Fitting a nanobody to the helices of a WXG100 protein

The surface this nanobody covered ran along two helical stretches of its target, a WXG100 family type VII secretion target from an unclassified Butyrivibrio. It combined small side chains and a hydrophobic patch with many polar and charged residues.

Target sequence: MADMTNVDAQRLRQTASKVSNLAGDLSNNVGKINDALGSLAKGWQSDVATKFLQNWQADQEALKEMIEQYMEVGNLMNELANDYEASENEVQGLIGKLKI

Starting nanobody: DVQLVESGGGLVQAGGSLRVSCAASGRTDSTFAAGWFRQAPGKEREFVAAIKWSSGSTYYADSVKGRFTISRDSAKNTVYLQMNSLKPEDTAVYYCAAGGLVYAIITGDAGQRLYWGQGTQVTVSS

Computed backbone of the complex, before any changes:
């Protein structure tokens, strides 16, 4: 089991914020690509265009799922930070009892 | 980029029920969680409820647990707050918020990109 003695709860929360903001930017860019390809679809009617847009739809779903996983990592980092602070407070309370 | 519009506020008798709605429009691609805050006159804005968009997992402030229910309708990009057993203390402007992390909604974290609505007034008379 990894040693958690160097975990900084504030650093975990700051990292979660950075990851989520970058993942949000990625999600916005995926949406912009989708909009551009939607505009192309209105002017491009062929079997090649149909196949390309179907492939894009699958790729977009895979990207969306990956981005959601990154958001969940950010949520888990916040949960770990909260758990670390709760555990640290419990240990400090036990240390206080021993000094009496 | 993201616009949030609350509706459904109004005047209601204590013990009554009211449902407020928050419709999202614009570039909603980065909104993975949504929630509700409220602000009574002279008080700071406080967290009420939040929901993860994909999983539907919900979170509530202790003061509203058992009385309020948050839900979402993915087809309409809309989040709802069903408020039952209303008390005069629930009187406030209710604000919708959306962002990437549910924990940013819960804490109102300034380091996260949160989008806010303009609010809808809920008034509970005794």
């Amino acid at each position: 089991m990894a040693d958690m003695t160097n975990v900084d709860a504030q650093r975990l929360r700051q990292t979660a914020s950075k990851v989520s903001n970058l993942a949000g930017d990625l999600s916005n860019n995926v949406g912009k690509i989708n909009d551009a390809l939607g505009s192309l679809a209105k002017g491009w009617q062929s079997d090649v265009a149909t196949k390309f847009l179907q492939n894009w739809q699958a790729d977009q779903e895979a990207l969306k799922e990956m981005i959601e996983q990154y958001m969940e990592v950010g949520n888990l980092m916040n949960e770990l930070a909260n758990d670390y602070e709760a555990s640290e407070n419990e240990v400090q309370g036990l240390i206080g009892k021993l000094k009496i | 980029d993201v616009q949030l519009v609350e509706s459904g506020g109004g005047l209601v008798q204590a013990g009554g029920s009211l449902r407020v709605s928050c419709a999202a429009s614009g570039r909603t691609d980065s909104t993975f969680a949504a929630g509700w805050f409220r602000q009574a006159p002279g008080k700071e804005r406080e967290f009420v409820a939040a929901i993860k968009w994909s999983s539907g997992s919900t979170y509530y402030a202790d003061s509203v647990k058992g009385r309020f229910t948050i839900s979402r309708d993915s087809a309409k990009n809309t989040v709802y707050l069903q408020m039952n057993s209303l008390k005069p203390e629930d009187t406030a402007v209710y604000y919708c918020a959306a962002g990437g992390l549910v924990y940013a909604i819960i804490t109102g974290d300034a380091g996260q990109r949160l989008y806010w609505g303009q609010g809808t007034q809920v008034t509970v008379s005794s």

All structures and binding effects described here were inferred by computation, not measured. Numbering is sequential along each chain and follows no antibody scheme.

In the starting design, the nanobody's F32 in CDR1 and L101 in CDR3 both lay against target M71. Its R27, K52 and R113 formed salt bridges with target D35, E72 and D25, respectively. Each mutant was made from, and compared with, the best design so far, called the baseline. All substitutions were in the nanobody.

The first mutant combined D29->E, G100->D and G111->N, and scored far below the baseline. D29 and G111 had made backbone hydrogen bonds to target S27 and S17, respectively, while G100 grazed target M71. The mutant could not be placed reliably on the target, leaving the cause unclear.

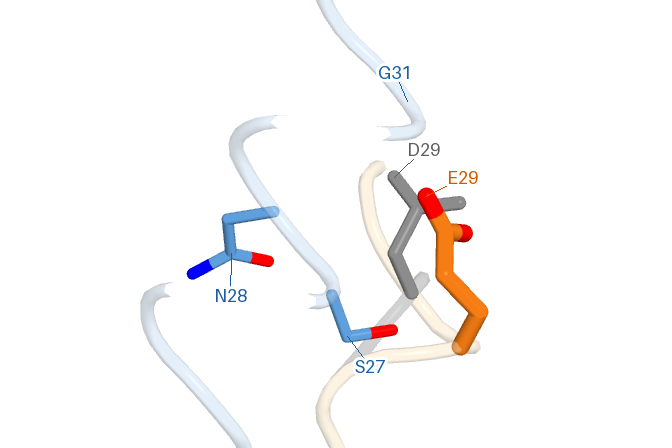
D29->E overlaid on the baseline pose near target S27, N28 and G31, with the old side chain gray, the new one orange and the target blue. Throughout, dashed lines are the polar contacts of just the one model drawn; some don't hold up in repeat predictions, and the text doesn't count them.

D29->S, S30->T and F32->R together also fell far below the baseline, with no dependable pose. F32 had rested against target S27, I67, E68 and M71. A charged arginine may suit that partly hydrophobic patch poorly, though the substitution was not tested alone.

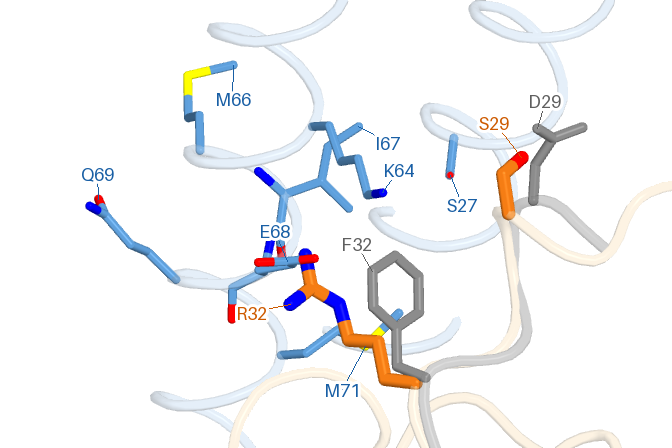
F32->R and D29->S near target S27, I67, E68 and M71.

With D29->L, G111->L and Q112->T, the design scored below the baseline. L29 touched target K64 in place of S27, and the backbone hydrogen bond at position 111 moved from target S17 to N21. The shorter T112 kept glutamine's hydrogen bond to target S17 but lost the one to S20. CDR1 also shed some packing, so the cost may have been shared.

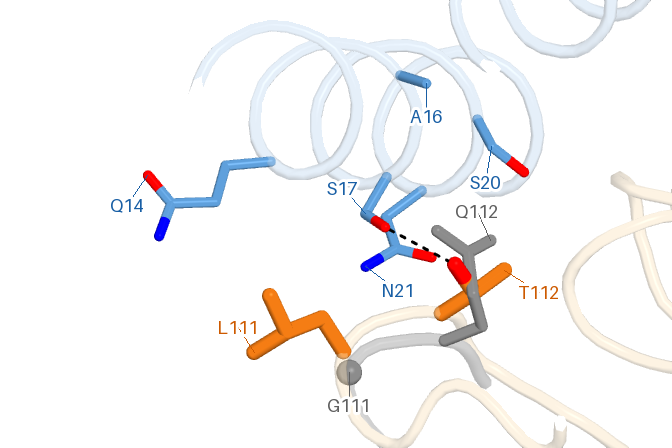
Q112->T and G111->L beside target S17, S20 and N21.

A mutant carrying S30->L, G100->V and L101->K came in far below the baseline. L101 had nestled among target A16, S20, M71, G74 and N75, none of which could balance a lysine's charge. That is one possible explanation, but no convincing complex emerged to support it.

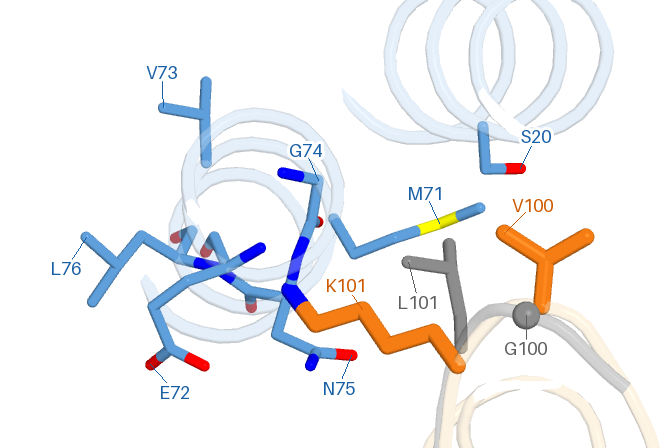
L101->K and G100->V near target S20, M71, G74 and N75.

L101->M alone scored below the baseline. Methionine kept most of leucine's neighbors but lost target M71, suggesting that the flexible chain filled this site less well. Elsewhere, the nanobody gained a hydrogen bond to target N28 and lost packing against target K32 and S27.

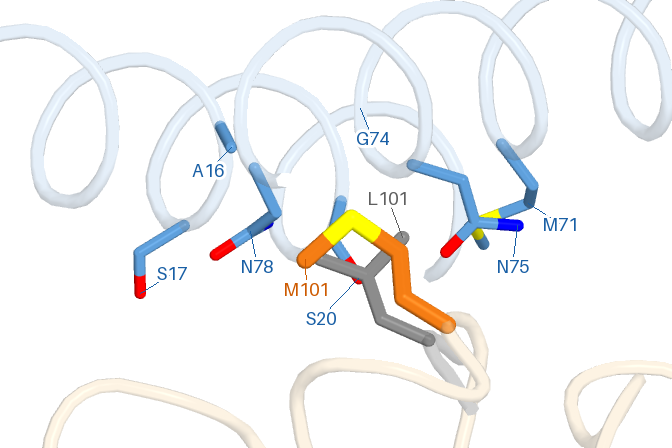
L101->M among target A16, S20, M71, G74 and N75.

G100->E put the design below the baseline too. Where glycine had only brushed target M71, glutamate formed a salt bridge with target K64, but the nanobody sat differently on the target. The new charge pair apparently did not make up for leaving the original arrangement.

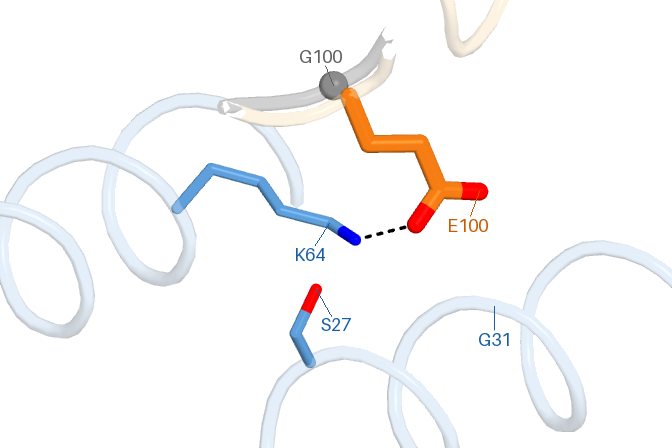
G100->E in the mutant's pose, with target S27, G31 and K64.

The S30->E mutant scored far below the baseline and had no trustworthy pose. Serine had sat against target G24. Glutamate may have been too long for that spot, or repelled by the adjacent target D25.

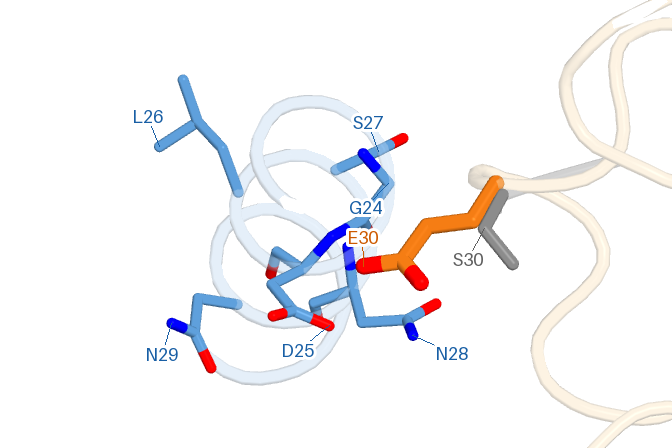
S30->E near target G24, D25, S27 and N28.

D29->W likewise landed far below the baseline. Aspartate had lain against target S27 and bonded to it through its backbone. The bulky indole may have been hard to accommodate, although its placement was too uncertain to tell.

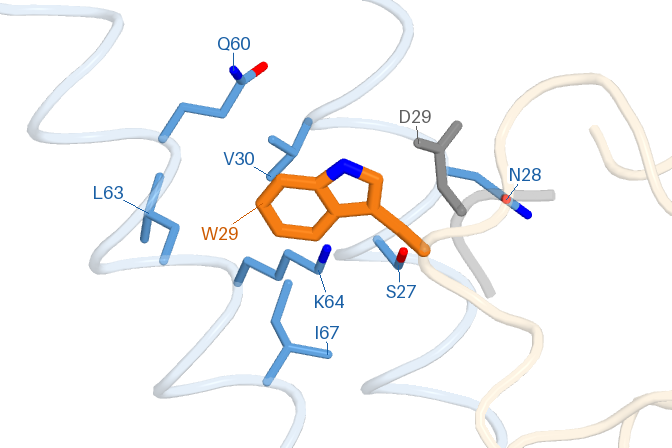
D29->W with target S27, N28, Q60 and K64.

L101->I dropped the design far below the baseline, leaving no well-defined complex. Isoleucine matches leucine in size and hydrophobicity but branches closer to the backbone. The site around target A16, M71 and G74 therefore seemed sensitive to shape.

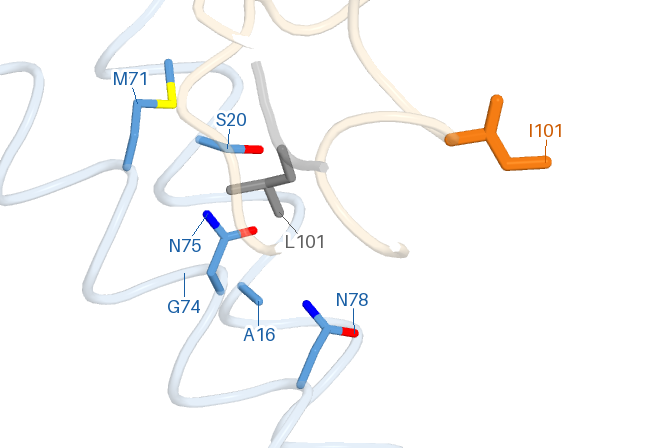
L101->I overlaid near target A16, S20, M71 and G74.

Combining F32->Y, L101->D and Y103->G gave a mutant far below the baseline, with no reliable placement. It added a hydroxyl to one packing residue and a charge to another. It also removed the tyrosine that had lain along target N75, N78 and E79 and hydrogen-bonded to E79. Any of these could have hurt.

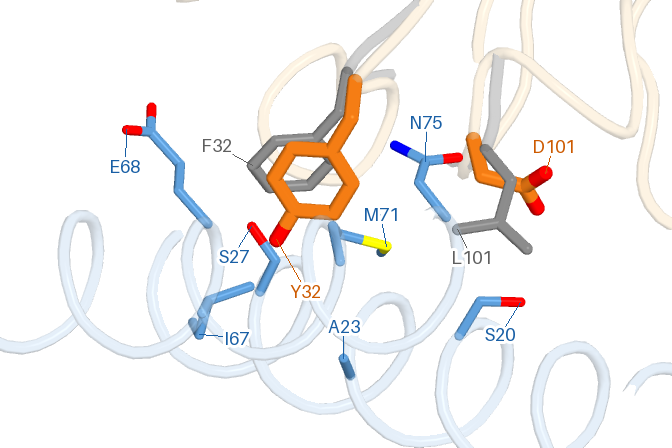
L101->D and F32->Y near target S20, I67, E68 and M71.

L101->N, Y103->Q and Q112->D also scored far below the baseline. Polar amides replaced the leucine and the aromatic ring, while a shorter acid replaced the glutamine bonded to target S17 and S20. Lost packing was a plausible cause, but the new contacts could not be established.

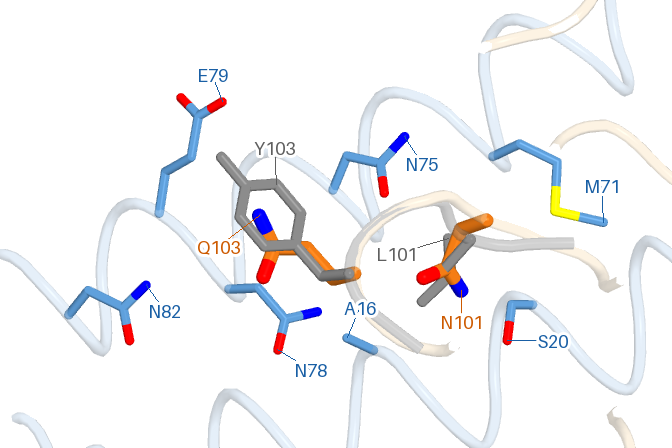
L101->N and Y103->Q near target M71, N75, N78 and E79.

On its own, R113->H scored far below the baseline and yielded no credible pose. Arginine had hydrogen-bonded to the backbone of target N21 and paired with target D25. Histidine, shorter and mostly neutral, probably could not do both jobs.

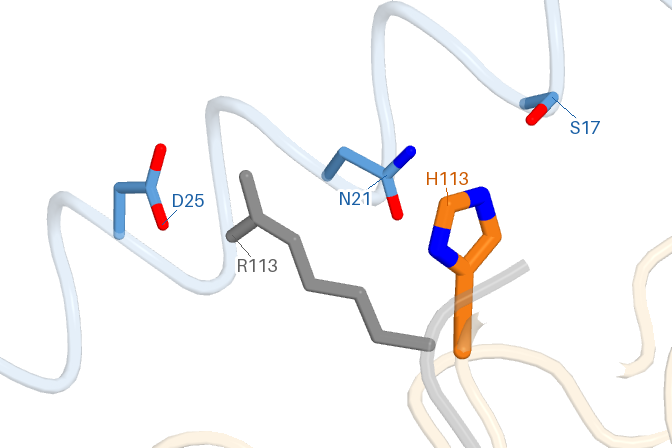
R113->H beside target S17, N21 and D25.

The mutant with R27->Y, S30->T and G100->I ended up far below the baseline, its position on the target unresolved. Tyrosine could not replace arginine's salt bridge to target D35, though the accompanying substitutions may also have contributed.

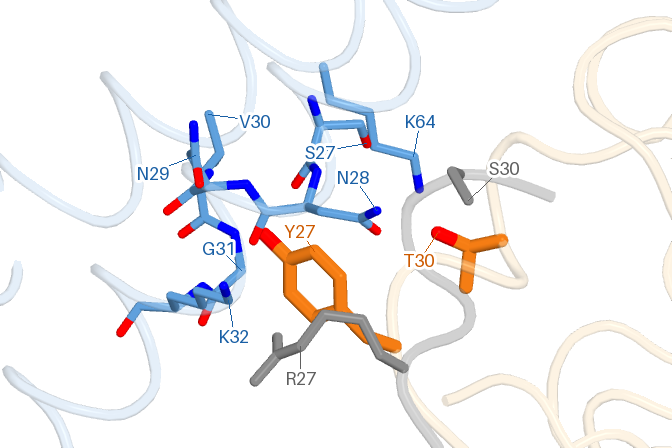
R27->Y and S30->T near target S27, N28, G31 and K32.

S30->N scored above the baseline and was carried forward. Asparagine kept serine's contact with target G24 and also reached target N28, while the nanobody's R113 lost its packing against target N21. Set beside the glutamate result, this suggested room for a slightly larger, neutral side chain.

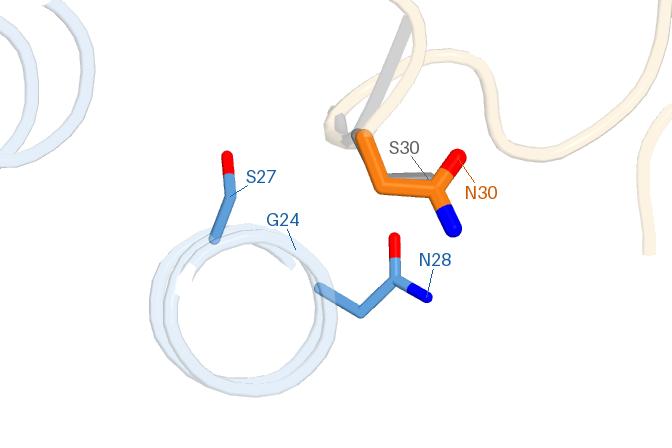
S30->N beside target G24, S27 and N28.

Adding T31->I, L101->M and Q112->E lifted the design above the N30 baseline, and all three were kept. Like the threonine before it, I31 made no lasting contact with the target. M101 held on to target A16, S20 and G74 but gave up M71 and N75. E112 hydrogen-bonded to target S17, whereas glutamine in this baseline had touched S17 and bonded to S20.

The CDR1 contacts shifted as well. D29 traded packing against target S27 for a salt bridge with target K64, and N30 left target G24 and hydrogen-bonded to S27. These new polar contacts may have helped, but no single substitution could be credited, and L101->M alone had scored below the starting design.

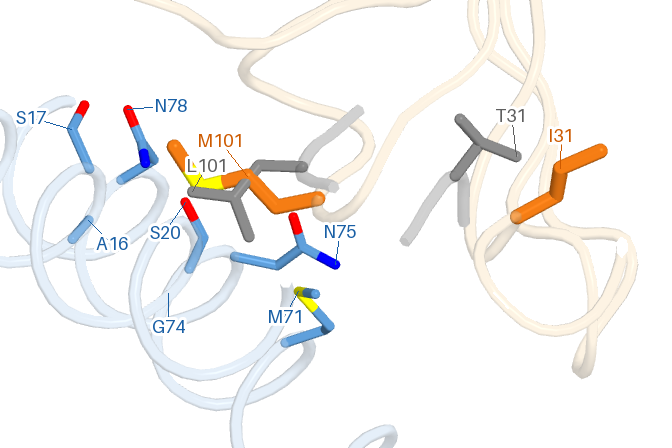
L101->M and T31->I, with target A16, S20, M71 and G74.

K52->T scored far below this new baseline and could not be positioned with confidence. Threonine lacks both the reach and the charge with which lysine had paired with target E72, so that salt bridge was probably important.

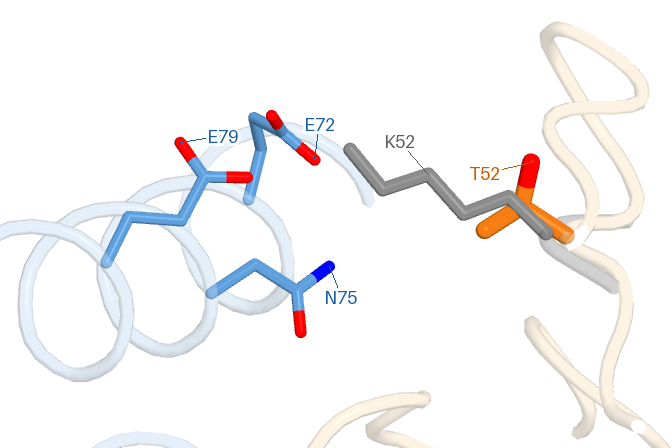
K52->T near target E72, N75 and E79.

The best design overall carried S30->N, T31->I, L101->M and Q112->E. It scored far above the start, and its interface was predicted with moderate confidence.

Final nanobody: DVQLVESGGGLVQAGGSLRVSCAASGRTDNIFAAGWFRQAPGKEREFVAAIKWSSGSTYYADSVKGRFTISRDSAKNTVYLQMNSLKPEDTAVYYCAAGGMVYAIITGDAGERLYWGQGTQVTVSS

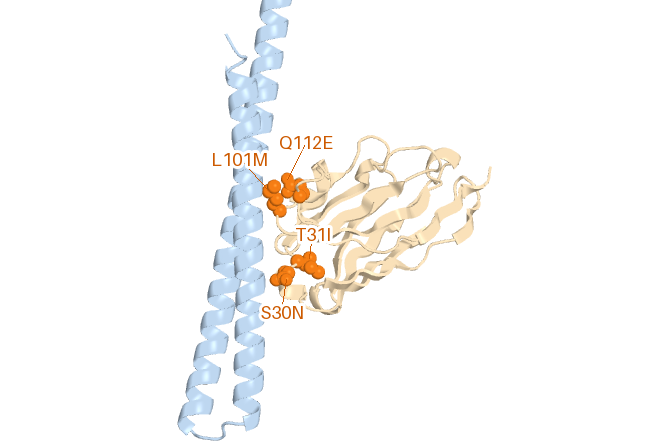
The final complex, with the target pale blue, the nanobody pale orange and the side chains that differ from the start as orange spheres.

Against this target, the predictions favored close packing supported by long, positive side chains. The nanobody's F32 covered target I67 and M71, M101 sat against target A16, S20 and G74, and Y103 lay along target N75, N78 and E79. R27, K52 and R113 paired with the target's acidic D35, E72 and D25, with single substitutions supporting the importance of K52 and R113. Smaller polar residues completed the interface: D29 by target K64, a neutral N30 by target S27, S54 by target E68 and E112 by target S17.

The predictions argued against replacing K52 or R113 with shorter, neutral residues, and against tryptophan at nanobody position 29 or glutamate at 30. Every mutant that replaced G100 scored below its baseline. At position 101 they favored leucine, or methionine alongside the other retained substitutions, while even the closely related isoleucine carried a large predicted cost.